Side-chain edits in a minibinder against glycine cleavage system H protein

A lone tyrosine supplies the only aromatic ring in the site considered here, a surface of bacterial glycine cleavage system H protein that is otherwise rich in acidic residues. The binder is a 63-residue design that meets this surface with two helices. All structures and binding outcomes below are computed, and none comes from an experiment.

Target sequence: MNKLNFPPDLLYHPEHLWVRRLEDGLALIGVSDFAQDQLGKVVYIDLPQPDDAVEAGREMGAIESAKSVSDLIAPLSGVVVEVNAALDQDPSPLNADPYGQGWIAKIRPSQPEELDALLPVHEYLRRIQ

Starting binder sequence: SKEEEIEILEELRYELRELIKYLKKRAKGMPGDPEKYSEIRSIIKELRRINREVAYEYLRAKQ

In the starting model, the binder's first helix lies by the target's Tyr44, Glu64 and Asp88. Its second helix runs from the target's Gln49 loop, past Asp46 and Asp71, to the stretch from Lys67 to Val69. Every edit is made in the binder, and each candidate is built on and compared with the reference, the best design up to that point.

1. The predicted effect of R17V/K24R on binding is strongly detrimental. In the reference, binder Arg17 lies against the target's Tyr44 and forms a salt bridge with Glu64, while binder Lys24 pairs with the target's Asp88. The candidate cannot be placed reliably on the target, so its contacts are unknown. Valine removes both charge and reach, whereas arginine conserves the charge of lysine. Position 17 is thus the likelier cause, although the edits are not tested apart.

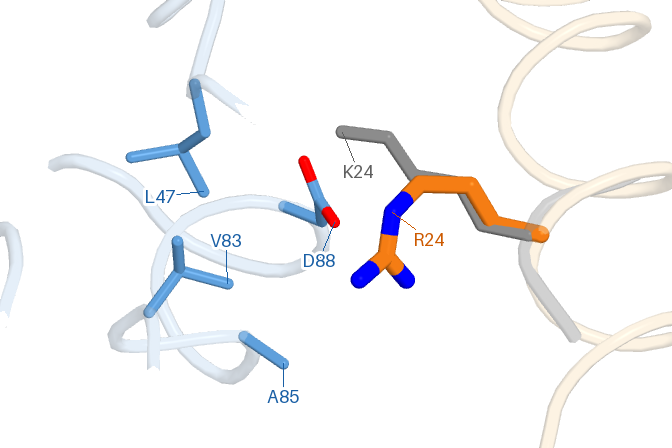
K24R, with the candidate overlaid on the earlier design's pose, showing the old side chain in gray, the new one in orange and target Leu47, Val83, Ala85 and Asp88 in blue. Only one of the repeated predictions is pictured each time, with dashes for its possible hydrogen bonds; only those that persist from model to model count as bonds in the text.

2. The binder bearing R52Q is predicted to underperform the reference by a wide margin. Binder Arg52, on the second helix, rests against the target's Ala62 and forms a salt bridge with Asp71. Glutamine is polar but shorter and uncharged, and with it no dependable pose emerges. The ion pair with Asp71 probably helps to anchor this helix.

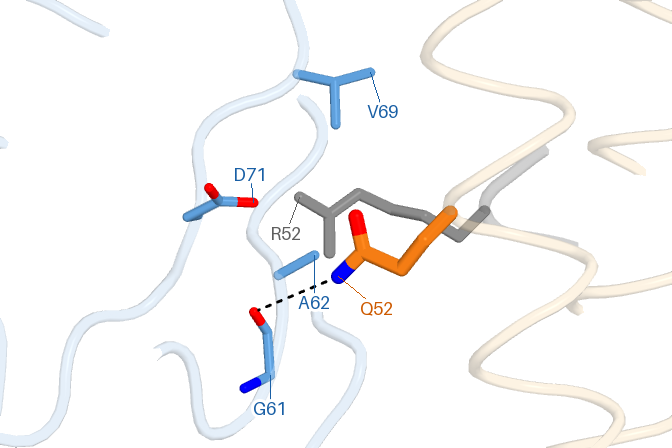
R52Q beside target Gly61, Ala62, Val69 and Asp71.

3. Predicted affinity for I43A is essentially unaltered. Neither isoleucine nor alanine at this position of the binder's second helix makes sustained contact with the target, which may explain the tolerance. Binder Arg52 gains a salt bridge with the target's Glu59, without evident benefit, and the edit is not kept.

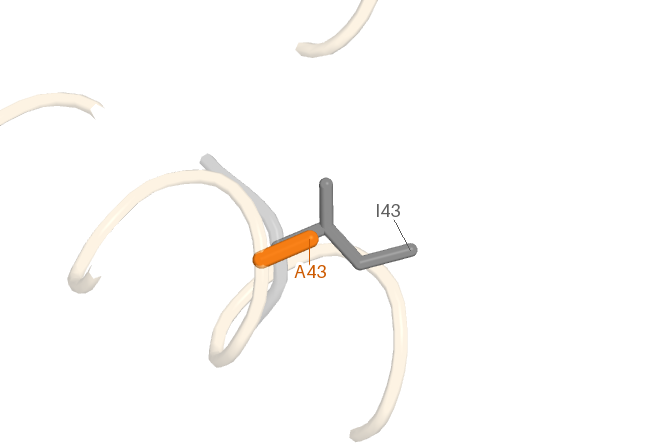
I43A, with no target residue near enough to be drawn.

4. The complex between the target and the N51R variant is modelled as about as tight as the reference complex. Binder Asn51, on the second helix, hydrogen-bonds to the target's Glu64. Arginine turns this into a salt bridge and also reaches the ring of Tyr44, but binder Arg13 and Arg17 lose their own bridges to Glu64. The arginines appear to compete for one carboxylate, so that the gain merely replaces what is lost. The reference stands.

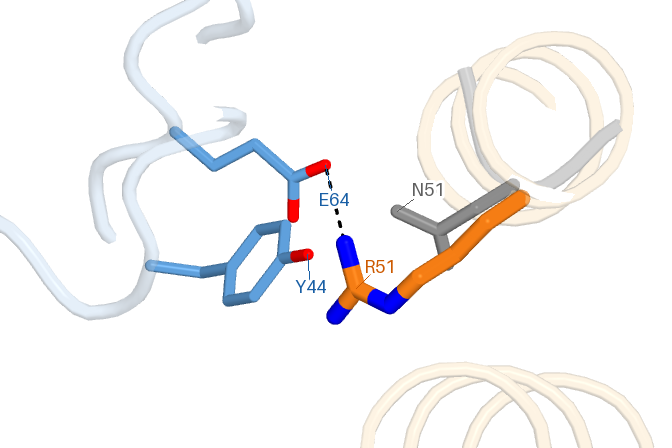
N51R beside target Tyr44 and Glu64.

5. N51S/A55G, applied to this binder, is expected to yield a much looser complex. In the reference, binder Asn51 bonds to the target's Glu64, and binder Ala55, one helical turn along, only grazes Glu64 and Val69. The candidate's pose is uncertain. Serine may be too short to reach the carboxylate, and glycine tends to destabilize helices, so either edit could be responsible.

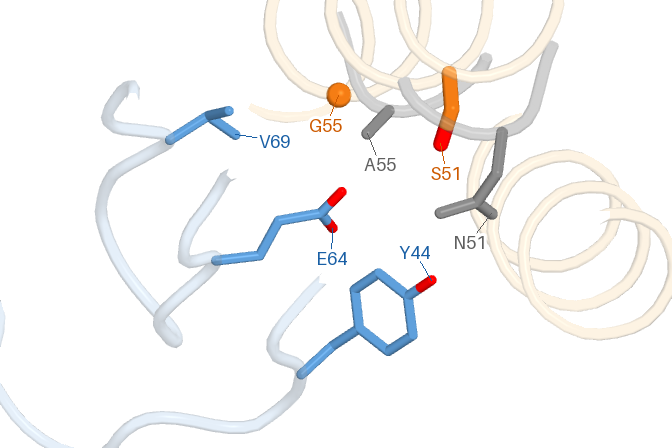
N51S/A55G near target Tyr44, Glu64 and Val69.

6. The computed effect of K21L/R52D on binding is severely detrimental. Binder Lys21, on the first helix, lies against the target's Asp88, and binder Arg52 pairs with Asp71. No trustworthy pose is found once both are replaced. Aspartate would confront Asp71 with a like charge, and leucine offers Asp88 no polar partner. Since R52Q alone is already very damaging, this result says little about Leu21.

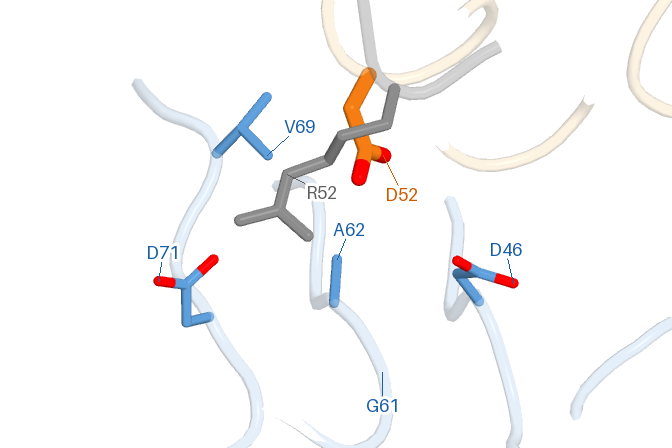
R52D beside target Asp46, Gly61, Ala62, Val69 and Asp71.

7. The binder bearing R48E/A55M underperforms the reference in the prediction. Binder Arg48, in the middle of the second helix, forms salt bridges with the target's Asp46 and Asp52 and a hydrogen bond to the backbone of Leu47. Glutamate can reproduce none of these and would be repelled by the aspartates. Methionine, meanwhile, adds bulk where binder Ala55 just brushes the target. The candidate has no reliable pose, and although charge reversal is the more obvious explanation, crowding is not excluded.

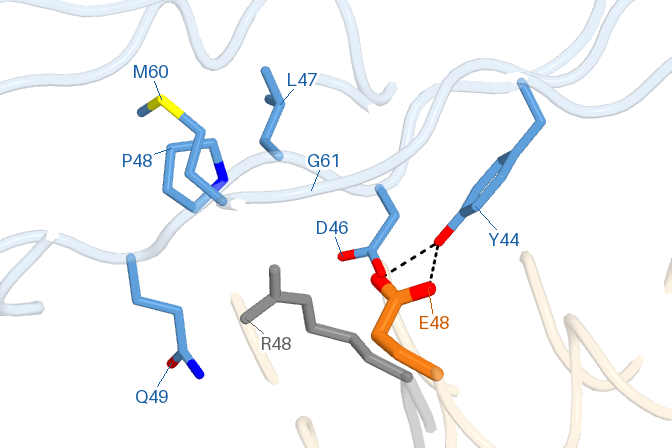
R48E among target Tyr44, Asp46, Leu47, Gln49 and Met60.

8. Predicted affinity for R17F is severely compromised. A phenyl ring could in principle take over the contact of binder Arg17 with the target's Tyr44, but it has no polar group for Glu64. The model settles on no dependable arrangement, which suggests that a nonpolar ring is not enough at this position.

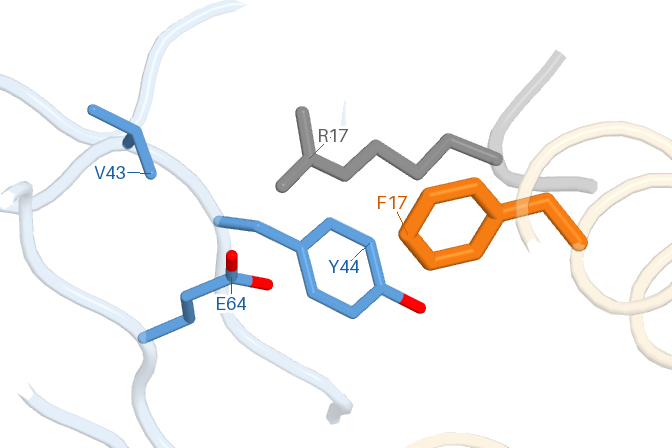
R17F beside target Val43, Tyr44 and Glu64.

9. The complex between the target and the R17H variant is predicted to be far tighter than the reference complex. Binder His17 keeps the contact with the target's Tyr44 and exchanges the salt bridge to Glu64 for a hydrogen bond. Further along the helix, binder Lys21 now touches Tyr44 and bonds to the backbone of Asp88, while binder Lys24 switches from the target's Asp88 to Asp46. Binder Arg41 loses the hydrogen bond from its backbone to the target's Gln49. Histidine offers a flat ring that, unlike phenylalanine, can hydrogen-bond, and its shorter reach relative to arginine may let the first helix seat better. This candidate becomes the reference.

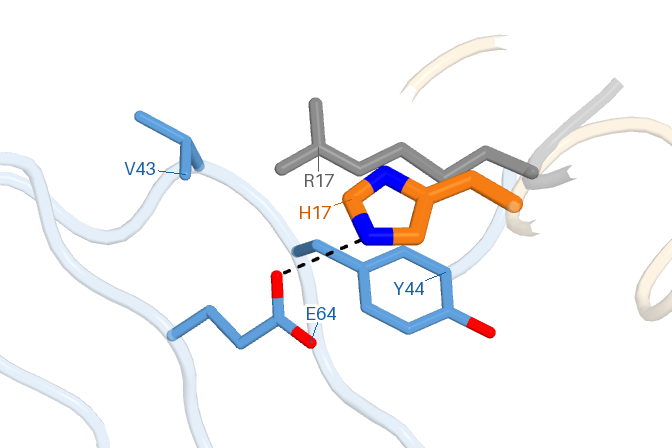
R17H beside target Val43, Tyr44 and Glu64.

10. H17I/L59Y, applied to the new reference, yields a much looser binder in the model. Binder Ile17 still touches the target's Tyr44 but cannot bond to Glu64. Near the end of the second helix, binder Tyr59 retains the leucine's contacts with target Ser68 and Val69, adds Lys67 and bonds to the backbone of Ser65. Elsewhere, binder Lys21 loses its close fit against the target's Tyr44 and Asp88, Lys24 returns from Asp46 to Asp88, Arg41 regains its bond to Gln49, and Arg52 pairs with Asp46. The outcome fits a need for polarity at position 17, though the tyrosine may share the blame.

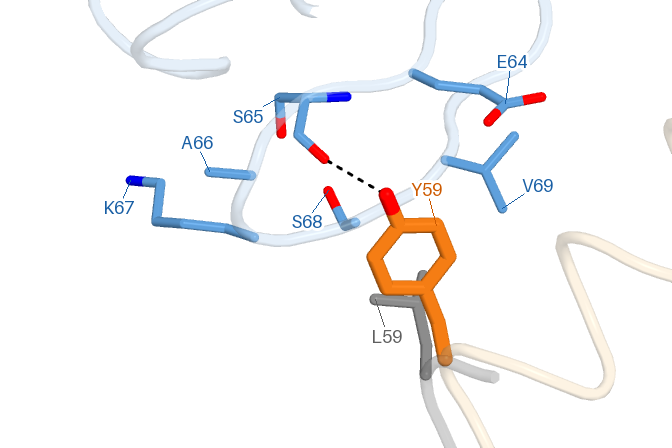
L59Y beside target Glu64, Ser65, Lys67, Ser68 and Val69.

11. The effect of K21A on binding is predicted to be strongly detrimental. Binder Lys21 lies against the target's Tyr44 and Asp88 and hydrogen-bonds to the Asp88 backbone. Alanine makes no lasting contact, and the salt bridge from binder Lys24 to target Asp46 disappears too. A long side chain with a polar tip appears to hold this part of the first helix in place.

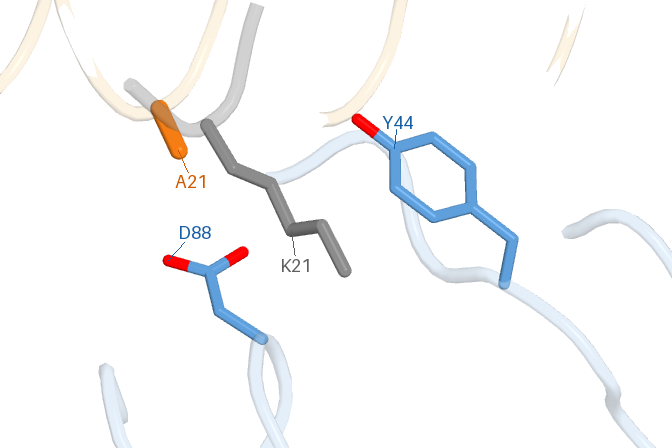
K21A beside target Tyr44 and Asp88.

12. The binder bearing A27R is expected to fall far short of the reference. Binder Ala27, late in the first helix, has no regular partner, whereas arginine reaches the target's Gln49 and hydrogen-bonds to it. At the same time, binder Lys21 loses its contact with the target's Tyr44 and its bond to the Asp88 backbone. The new peripheral contact may shift the helix at the expense of more useful ones.

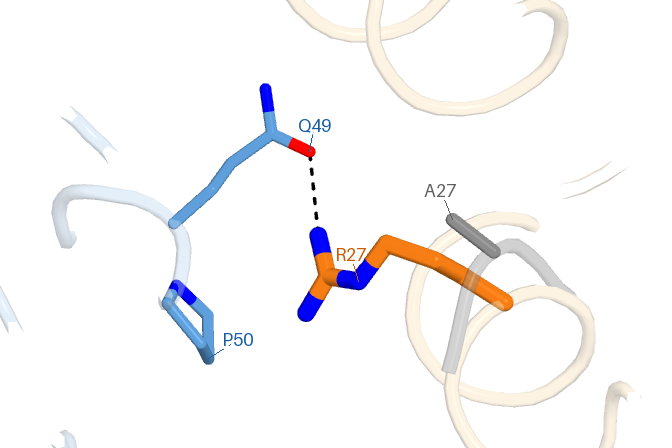
A27R beside target Gln49 and Pro50.

13. Computed affinity for K24L/R52L is badly compromised. In the reference, binder Lys24 pairs with the target's Asp46 and bonds to the backbone of Leu47, while binder Arg52 pairs with Asp71. Leucine can make none of these polar interactions, and the candidate cannot be positioned with any certainty. The result agrees with the other replacements of Arg52 and leaves the separate cost of Leu24 unknown.

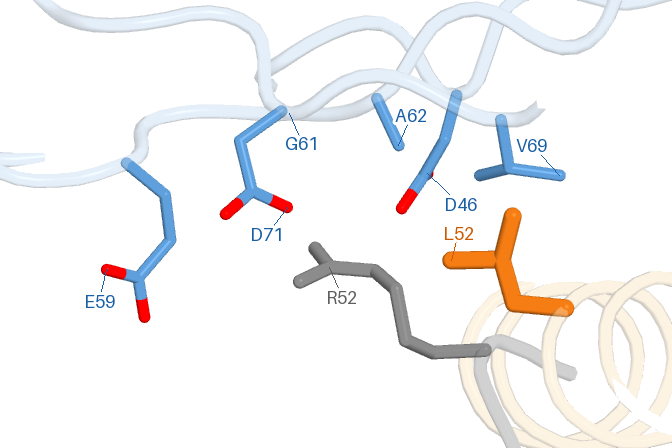
R52L beside target Asp46, Glu59, Ala62, Val69 and Asp71.

14. The complex between the target and the N51R/L59V variant is predicted to be tighter than the reference complex. Binder Arg51 again replaces a hydrogen bond to the target's Glu64 with a salt bridge and lies against Tyr44. Binder Val59 touches target Lys67 and Ser68, where leucine touches Ser68 and Val69. On the first helix, His17 trades its bond to target Glu64 for one to the Asp88 backbone, and Arg13 meets Tyr44. Binder Lys21 gives up Tyr44 and the Asp88 backbone and bonds to the target's Gln89. With Arg17 gone, Arg51 may face less competition for Glu64 than in candidate 4, but neither edit is tested alone on this background, so the credit cannot be divided. Both are carried forward in the new reference.

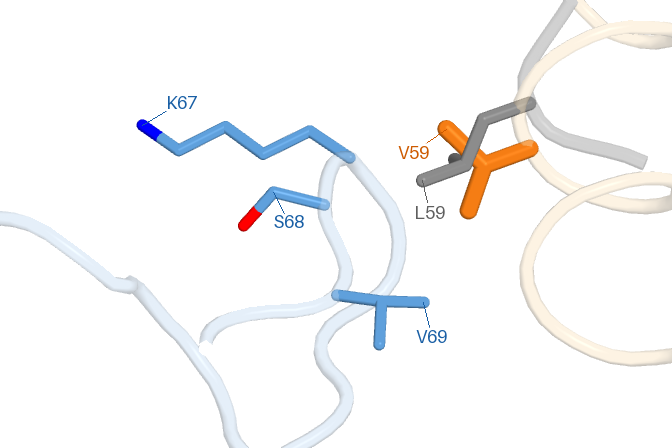
L59V beside target Lys67, Ser68 and Val69.

15. Y14V/K21H, applied to this reference, is predicted to yield a far looser binder. Binder Tyr14 only skims the target's Tyr44, and valine loses even that. Binder His21 preserves the hydrogen bond to target Gln89 but not the lysine's close fit against Asp88 and Gln89. Binder Arg13 also loses Tyr44, and His17 its bond to the Asp88 backbone. As with K21A, the length of lysine may be what is missed, although the smaller residue at position 14 could contribute.

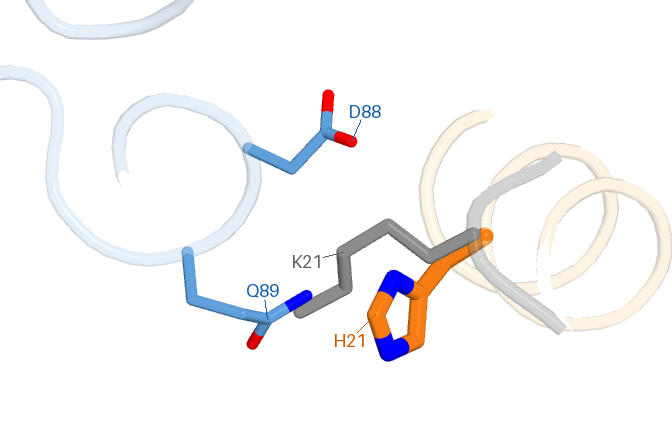
K21H beside target Asp88 and Gln89.

16. The modelled effect of S38I/A61V on binding is detrimental. These positions lie toward opposite ends of the binder's second helix, and neither engages the target consistently before or after the edits. The contacts do not explain the loss. Both new residues are β-branched, which might make the helix less stable.

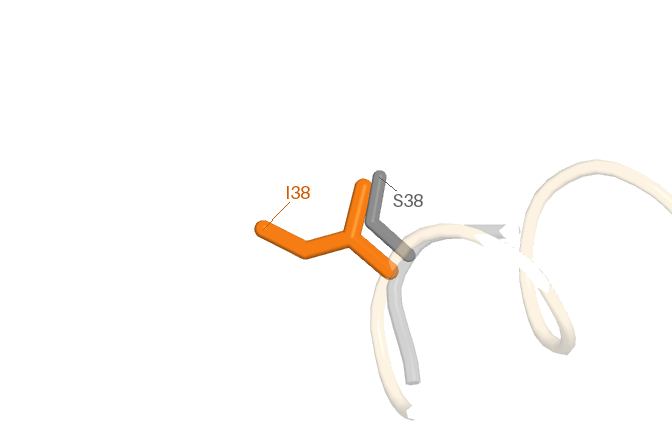
S38I, with no target residue within drawing range.

The best design overall is candidate 14, which carries R17H/N51R/L59V relative to the start. It is predicted to bind far better than the starting design, and its interface is modelled with confidence.

Final binder sequence: SKEEEIEILEELRYELHELIKYLKKRAKGMPGDPEKYSEIRSIIKELRRIRREVAYEYVRAKQ

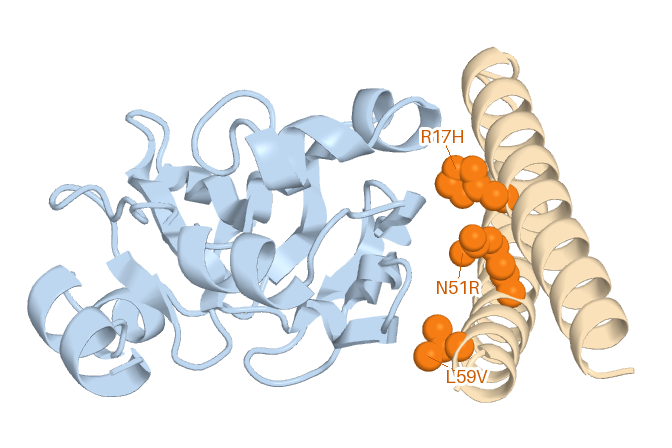
The whole final complex, with the target in pale blue, the binder in pale orange and the side chains that differ from the start as orange spheres.

For this target, the predictions favor a binder that surrounds Tyr44 with side chains that are also polar and meets the nearby carboxylates with long, basic residues. On the binder's first helix, the clearest preferences are for histidine at position 17, against the target's Tyr44, and lysine at 21, reaching Asp88 and Gln89. In the final model, binder Arg13 also touches Tyr44, and Lys24 pairs with Asp88.

On the second helix, the predictions favor arginine at 52 for the target's Asp71 and, on less direct evidence, at 48 for Asp46 and Asp52. Arginine at 51, serving target Glu64 and Tyr44, is favored in combination with His17 and a compact valine at 59, by the target's Lys67 and Ser68. Binder Tyr37, Arg41 and Ile44 engage the target between Gln49 and Asp52, and binder Tyr56 covers Val69, but none of these is tested by an edit.

The predictions argue against nonpolar residues at binder position 17, a shortened side chain at 21, loss of positive charge at 52 and arginine at 27. Less certainly, because the edits come in pairs, they disfavor an acid at 48, glycine at 55 and β-branched residues at 38 and 61. An added contact is no assurance of better predicted binding when it displaces others.